The target is the nucleotide exchange factor GrpE from Flavobacteriaceae.

Target sequence: MEIEKDKDNEILKGIVLIKNKLYDSLKSKGLSLIEINKGDEFNADHHEAVTQIDSPDKNMKGKIIDIIEKGYKLGEKVIRYPKVVIGK

Starting nanobody, numbered sequentially along the chain: QVKLEESGGGLVQAGGSLRLSCAASGSTSSLYGMGWFRQAPGKEREFVADITLSYGEAYYADSVKGRFTIYRDNYKNTVYLQMNSLKPEDTAVYYCNALSVSEARRYWGQGTQVTVSS

Here is the predicted structure of the unmutated complex.
């Protein structure tokens, strides 16, 4: 039990190292996050709306109120749009 | 189907700290994220912070960045808001909320009062 717990920790550390090396390699080739903030205007050219939910206040109608997944681009090409919830 | 229970509010002097807690119960497996809004008297409700339950990614309003920290305890379906360097402007009712993307629905708590005296 305790030995298996220590083994799981070592496996997790190894997975994190692999993930970091892969991410660094992609960054060196131009991978970047798509900037997105709560309150940004929704734009279908740059965002994927997964649903609409009542806005917590009137100033958020039509705007991004939740960020579900981050988006990524390689250079100027979008690989994955950020997934968002729009206020209605 | 989901109930949210806030705790940890109270009266504190400026510069002080408080920690809010919000525990989710019921059909919590559909919850994507949890967080906090606040509303001061005569003002509109505003976003404070939230966190994704699966990934632990946190988002903060600019007015609280560097002072507030949100974190989670997923096995209890509980989120915490550590509020440091409190200012009188932070005085508000703080509302816990939880997002279910699959239900296209947000659940709200009843709110907990935070009062920061100068």
């Amino acid at each position: 039990m305790e030995i298996e717990k220590d083994k799981d920790n070592e496996i997790l550390k190894g997975i994190v190292l692999i993930k970091n090396k892969l991410y660094d390699s992609l960054k060196s080739k131009g991978l970047s996050l798509i900037e997105i903030n709560k309150g940004d205007e929704f734009n279908a050219d740059h965002h994927e709306a997964v649903t609409q939910i009542d806005s917590p206040d009137k100033n958020m109608k039509g705007k991004i109120i939740d960020i579900i997944e981050k988006g990524y681009k390689l250079g100027e090409k979008v690989i994955r749009y950020p997934k968002v919830v729009i206020g209605k | 189907q989901v109930k949210l229970e806030e705790s940890g509010g109270g009266l504190v002097q400026a510069g002080g700290s408080l920690r809010l807690s919000c525990a989710a119960s019921g059909s919590t497996s559909s919850l994507y994220g949890m967080g906090w809004f606040r509303q001061a008297p005569g003002k509109e409700r505003e976003f404070v912070a939230d966190i994704t339950l699966s990934y632990g990614e946190a988002y903060y309003a600019d007015s609280v960045k560097g002072r507030f920290t949100i974190y989670r305890d997923n096995y209890k379906n509980t989120v915490y808001l550590q509020m440091n360097s409190l200012k009188p402007e932070d005085t508000a009712v703080y509302y816990c909320n939880a997002l279910s993307v699959s239900e296209a629905r947000r659940y709200w708590g009843q709110g907990t009062q935070v009062t920061v005296s100068s």

All structures and binding effects here are computed rather than measured, so they may be mistaken.

With Y32F and V101T introduced, the binder's predicted affinity holds steady. In CDR1, F32 lacks tyrosine's hydroxyl and loses the hydrogen bond to the backbone of target I68, but it still rests against that residue, as does T101 in CDR3. The hydrogen bond appears dispensable. The starting design remains the current lead.

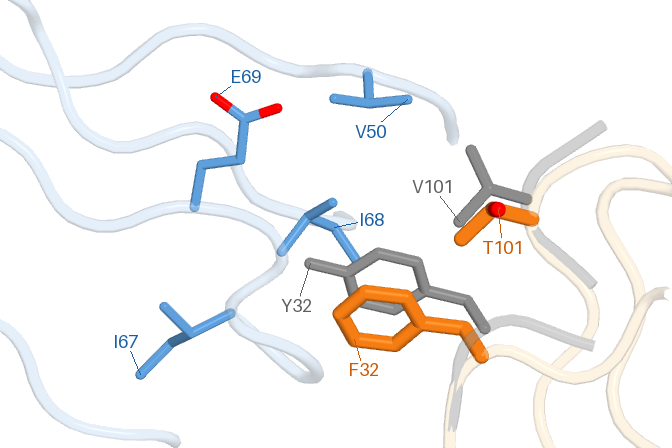
Y32F and V101T near target V50, I67, I68 and E69, with old side chains gray, new ones orange and target residues blue. The close-ups each come from a single predicted structure, whose polar contacts are dashed; the discussion ignores those that don't recur across predictions.

If the binder acquires A104L and R106Q in CDR3, the complex is expected to be far less stable. A104 only grazes target T51, Q52 and I53, while R106 forms a salt bridge with target D66. The mutant cannot be placed reliably. Losing the charge is a plausible cause, though the larger leucine may contribute.

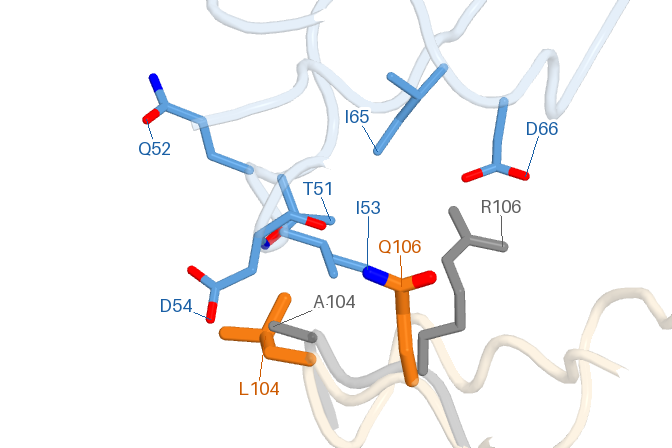
R106Q and A104L, overlaid on the earlier pose, near target T51, Q52, I53 and D66.

For the CDR1 mutant with Y32D and G33I, predicted affinity rises. D32 gives up its contact with target I68, but I33 lies against target D66 and I68, where glycine made no lasting contact. Elsewhere, binder Y55 gains packing and a hydrogen bond with target E69, and binder L99 meets target I53. Isoleucine may fill a gap, although neither mutation is tested alone. This becomes the current lead.

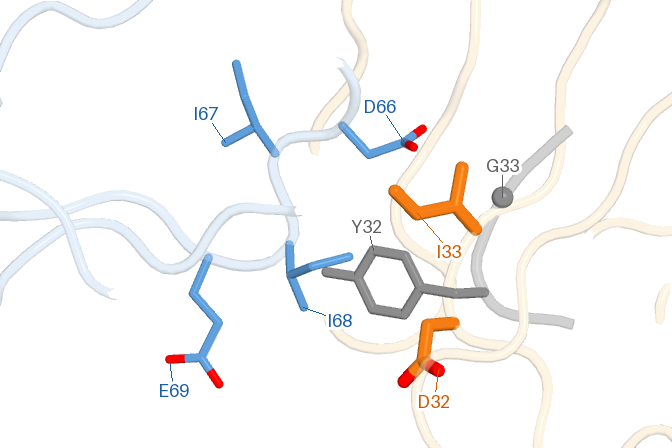
Y32D and G33I beside target D66, I67, I68 and E69.

With I33Q and T52V in place, modelled affinity is about the same. The polar Q33 keeps contact with target D66 but loses I68. In CDR2, V52 touches target I68 as the similarly shaped threonine did. The effects may be small or may cancel, and neither mutation is kept.

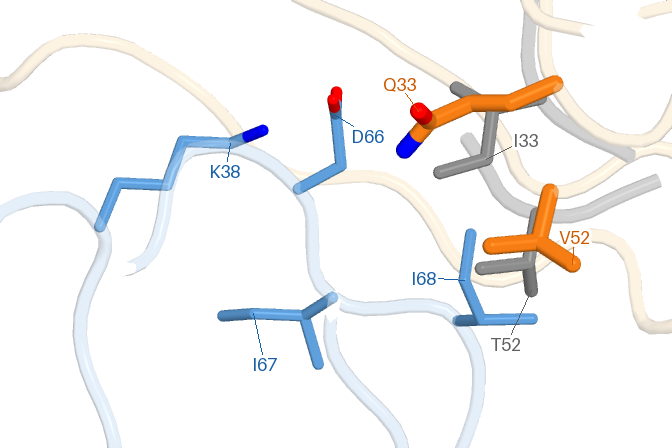
I33Q and T52V near target K38, D66, I67 and I68.

Given T52Q and E57Q in CDR2, the complex is predicted to be about as stable as before. Q52 now only brushes target I68. Q57 replaces a salt bridge to target K70 with a hydrogen bond, and binder R45 gains a hydrogen bond to the backbone of target P56. These polar contacts may offset the losses. The current lead stands.

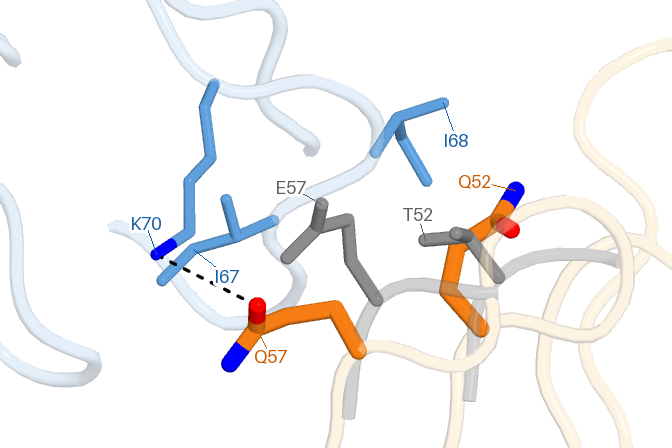
E57Q and T52Q near target I67, I68 and K70.

For the mutant with D50E and L99F, computed affinity falls sharply. In the current lead, D50 in CDR2 pairs with target K38 while lying near the like-charged target D66, and L99 in CDR3 sits against target I53 and D66. Both replacements are larger and might crowd this region, but the mutant has no dependable bound model to show it.

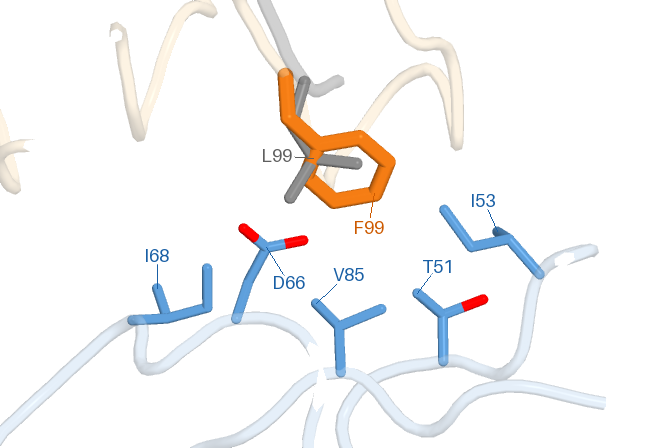
L99F among target T51, I53, D66, I68 and V85.

With T52N and A104L introduced, predicted affinity falls. N52 trades packing against target I68 for a hydrogen bond to its backbone, and L104 makes firmer contact with target T51. However, binder L99 loses target I53, and binder V101 loses target V50 and T51. The local gains seem to cost packing elsewhere in CDR3, and both mutations are dropped.

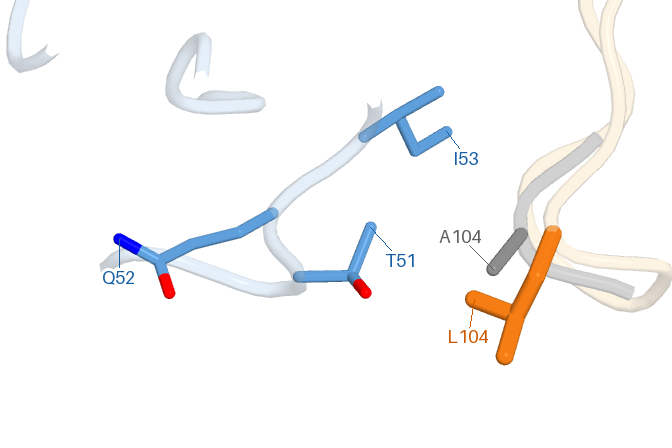
A104L beside target T51, Q52 and I53.

If the binder takes on T52S and L99F, the complex is expected to be much less stable. No trustworthy binding arrangement emerges. Serine removes a methyl group beside target I68, and phenylalanine adds a rigid ring beside target I53 and D66. Another large loss involving F99 suggests that the ring fits poorly, without isolating it.

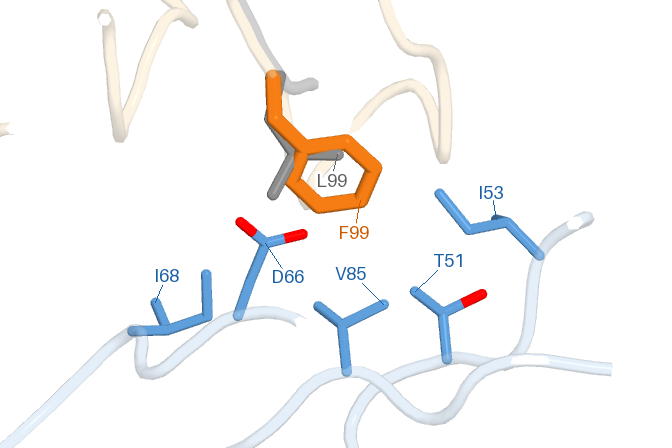
L99F with target T51, I53, D66, I68 and V85.

For the CDR3 mutant with L99V and R105Y, modelled affinity rises. The shorter V99 only skims target I53 and D66, where leucine packed, and Y105 has the same marginal contact with target I53 as arginine. The contacts do not explain the gain. Both mutations enter the current lead.

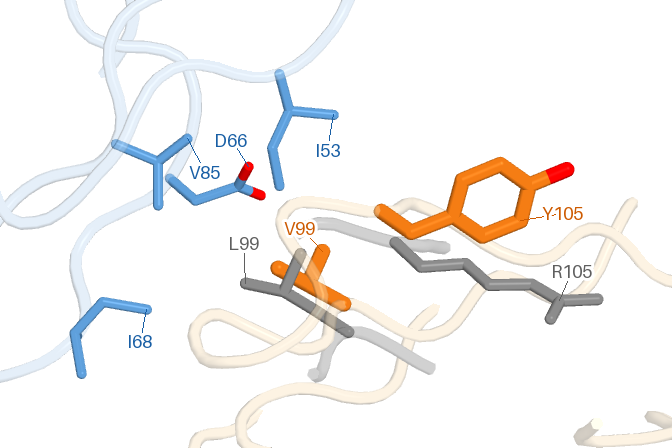
L99V and R105Y near target I53, D66, I68 and V85.

With S54R and V99L introduced, predicted affinity holds level. CDR2 position 54 makes no lasting target contact with either side chain, while L99 recovers its packing against target I53 and D66. Position 99 thus appears to accept either aliphatic residue. The current lead keeps S54 and V99.

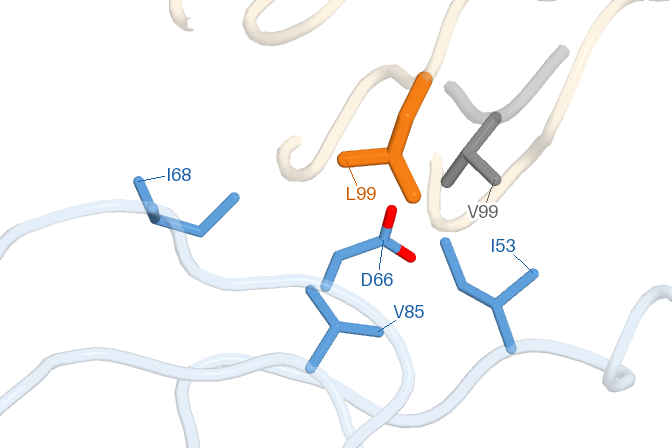
V99L near target I53, D66, I68 and V85.

Given T52Q and V101M, the complex is predicted to be far less stable. Binder V101 touches target V50, T51 and I68, whereas methionine retains only V50. Q52 also loosens its hold on target I68. Because T52Q was tolerated in an earlier pairing, suspicion falls on methionine, whose long chain may fit less well than compact valine.

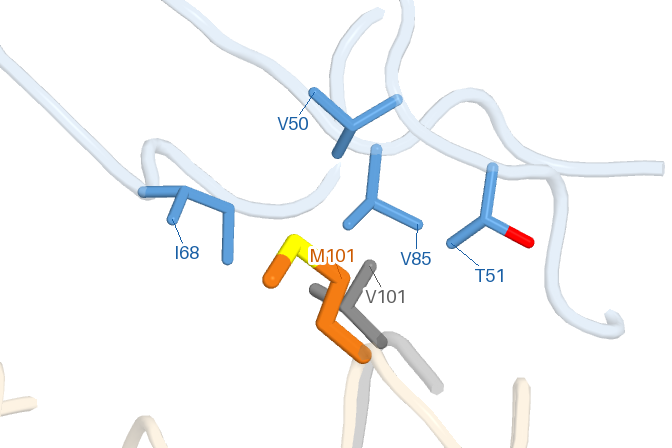
V101M among target V50, T51, I68 and V85.

For the mutant with V101L and Y105G, computed affinity drops steeply. L101 keeps target I68 but loses V50 and T51, again suggesting that a longer side chain sits badly here. G105 remains at the fringe of target I53, but glycine could make CDR3 more flexible, so either mutation may be responsible.

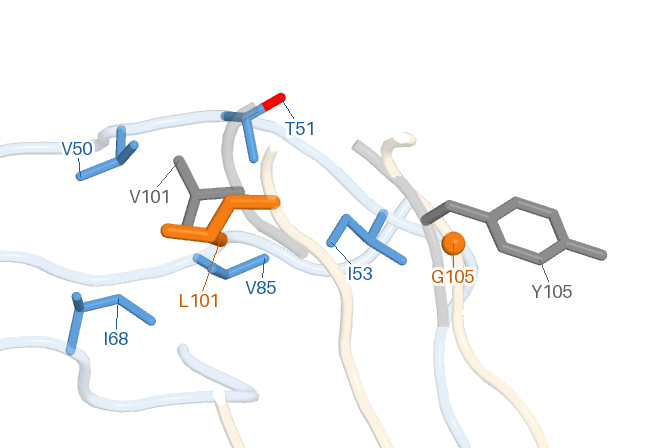
V101L and Y105G near target V50, T51, I53 and I68.

With I33F and Y105F in place, predicted affinity is much lower, and the binder's position becomes uncertain. Y105F removes only a hydroxyl from a residue that scarcely reaches target I53. The likelier problem is F33, whose ring may be too bulky where isoleucine meets target D66 and I68. The current lead is unchanged.

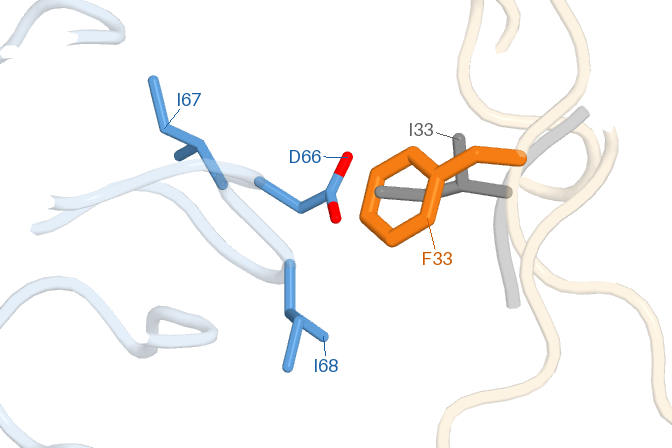
I33F beside target D66, I67 and I68.

If the binder acquires S54R and E57D, the complex is expected to be more stable. R54 has no persistent target contact, and D57 preserves both the packing and the salt bridge with target K70. The shorter acid might hold that pairing with less loss of flexibility, but the contacts alone do not account for the gain. Both mutations join the current lead.

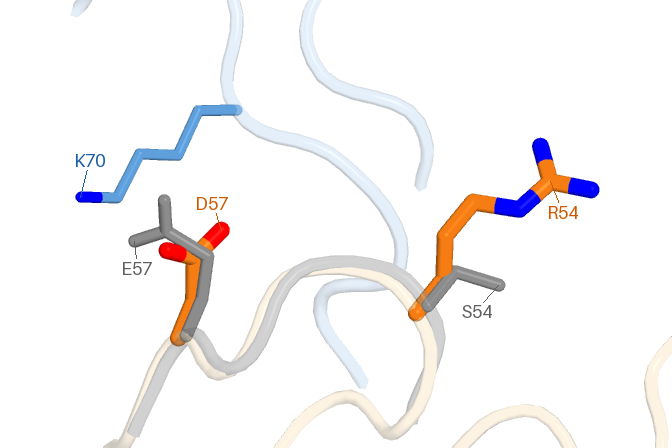
E57D and S54R with target K70.

For the mutant with D57G and A104V, predicted affinity falls far below that of the current lead. G57 loses the salt bridge and packing with target K70, and binder Y55 loses its hydrogen bond to target E69. V104, like alanine, only grazes target T51, Q52 and I53. The visible losses lie in CDR2, which points toward D57G.

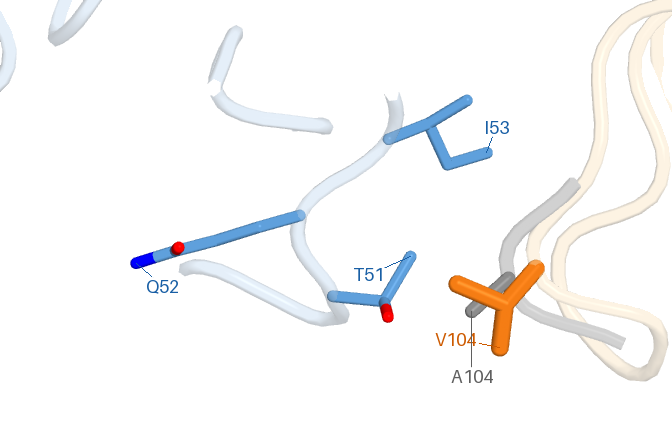
A104V beside target T51, Q52 and I53.

With Y59H and R106H introduced, modelled affinity falls sharply, and the binder shifts on the target. In CDR2, H59 keeps tyrosine's contact with target I67 but loses K38. H106 packs against target I53 instead of P56, and a hydrogen bond replaces the salt bridge to target D66. Histidine, shorter and mostly neutral, probably substitutes poorly at one or both sites.

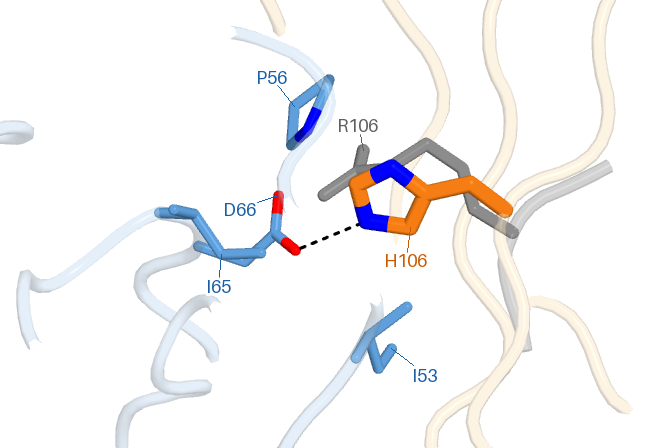
R106H near target I53, P56, I65 and D66.

Given D57N and Y59H, the complex is predicted to be far less stable, with no reliable bound structure. N57 removes the charge facing target K70, and H59 shrinks the ring that spanned target K38 and I67. Neutral Q57 was tolerated earlier, whereas both H59 mutants fare badly, so losing the tyrosine may matter more.

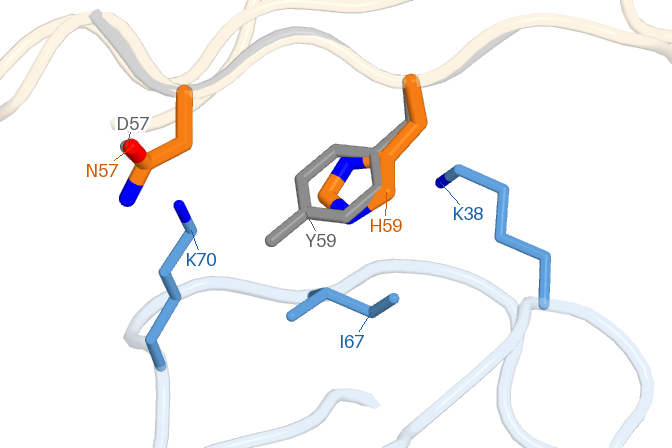
Y59H and D57N, overlaid on the earlier pose, near target K38, I67 and K70.

The best design overall carries Y32D, G33I, S54R, E57D, L99V and R105Y. It is predicted to bind far better than the starting nanobody, with moderate confidence in the modelled interface.

Final sequence: QVKLEESGGGLVQAGGSLRLSCAASGSTSSLDIMGWFRQAPGKEREFVADITLRYGDAYYADSVKGRFTIYRDNYKNTVYLQMNSLKPEDTAVYYCNAVSVSEAYRYWGQGTQVTVSS

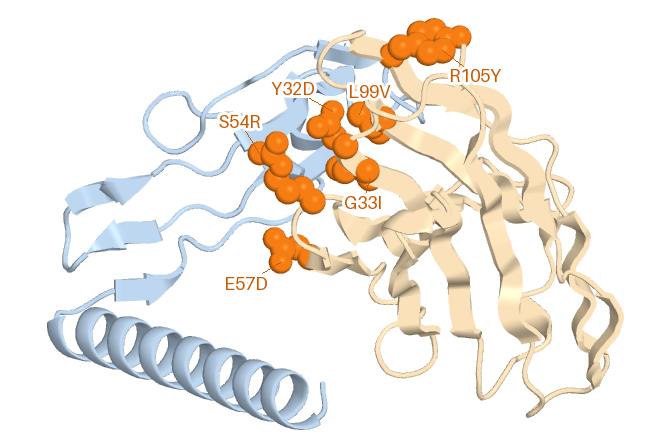
The final complex, with the target pale blue, the binder pale orange and side chains that differ from the start as orange spheres.

The predictions favor a binder that covers target I68 and its neighbors with compact, branched side chains: I33, T52 and V101, the last also reaching target V50 and T51. Valine at binder position 52 and threonine at 101 appear acceptable, as does glutamine at 33. Position 99 suits valine or leucine, and 104 is safest as alanine.

Around this patch, they favor complementary charges, with binder D50 facing target K38, binder D57 facing target K70 and binder R106 facing target D66. Binder Y55 hydrogen bonds to target E69, and binder Y59 covers target K38 and I67. The binder's framework also takes part, though no mutant tests it: F37, R45 and W108 meet target P56, E44 pairs with target K58, and F47 rests against target K38.

The predictions disfavor phenylalanine at binder positions 33 and 99, longer side chains at 101, glycine at 57, and replacement of Y59 or R106. Since every mutant changes two residues, each of these preferences remains an inference.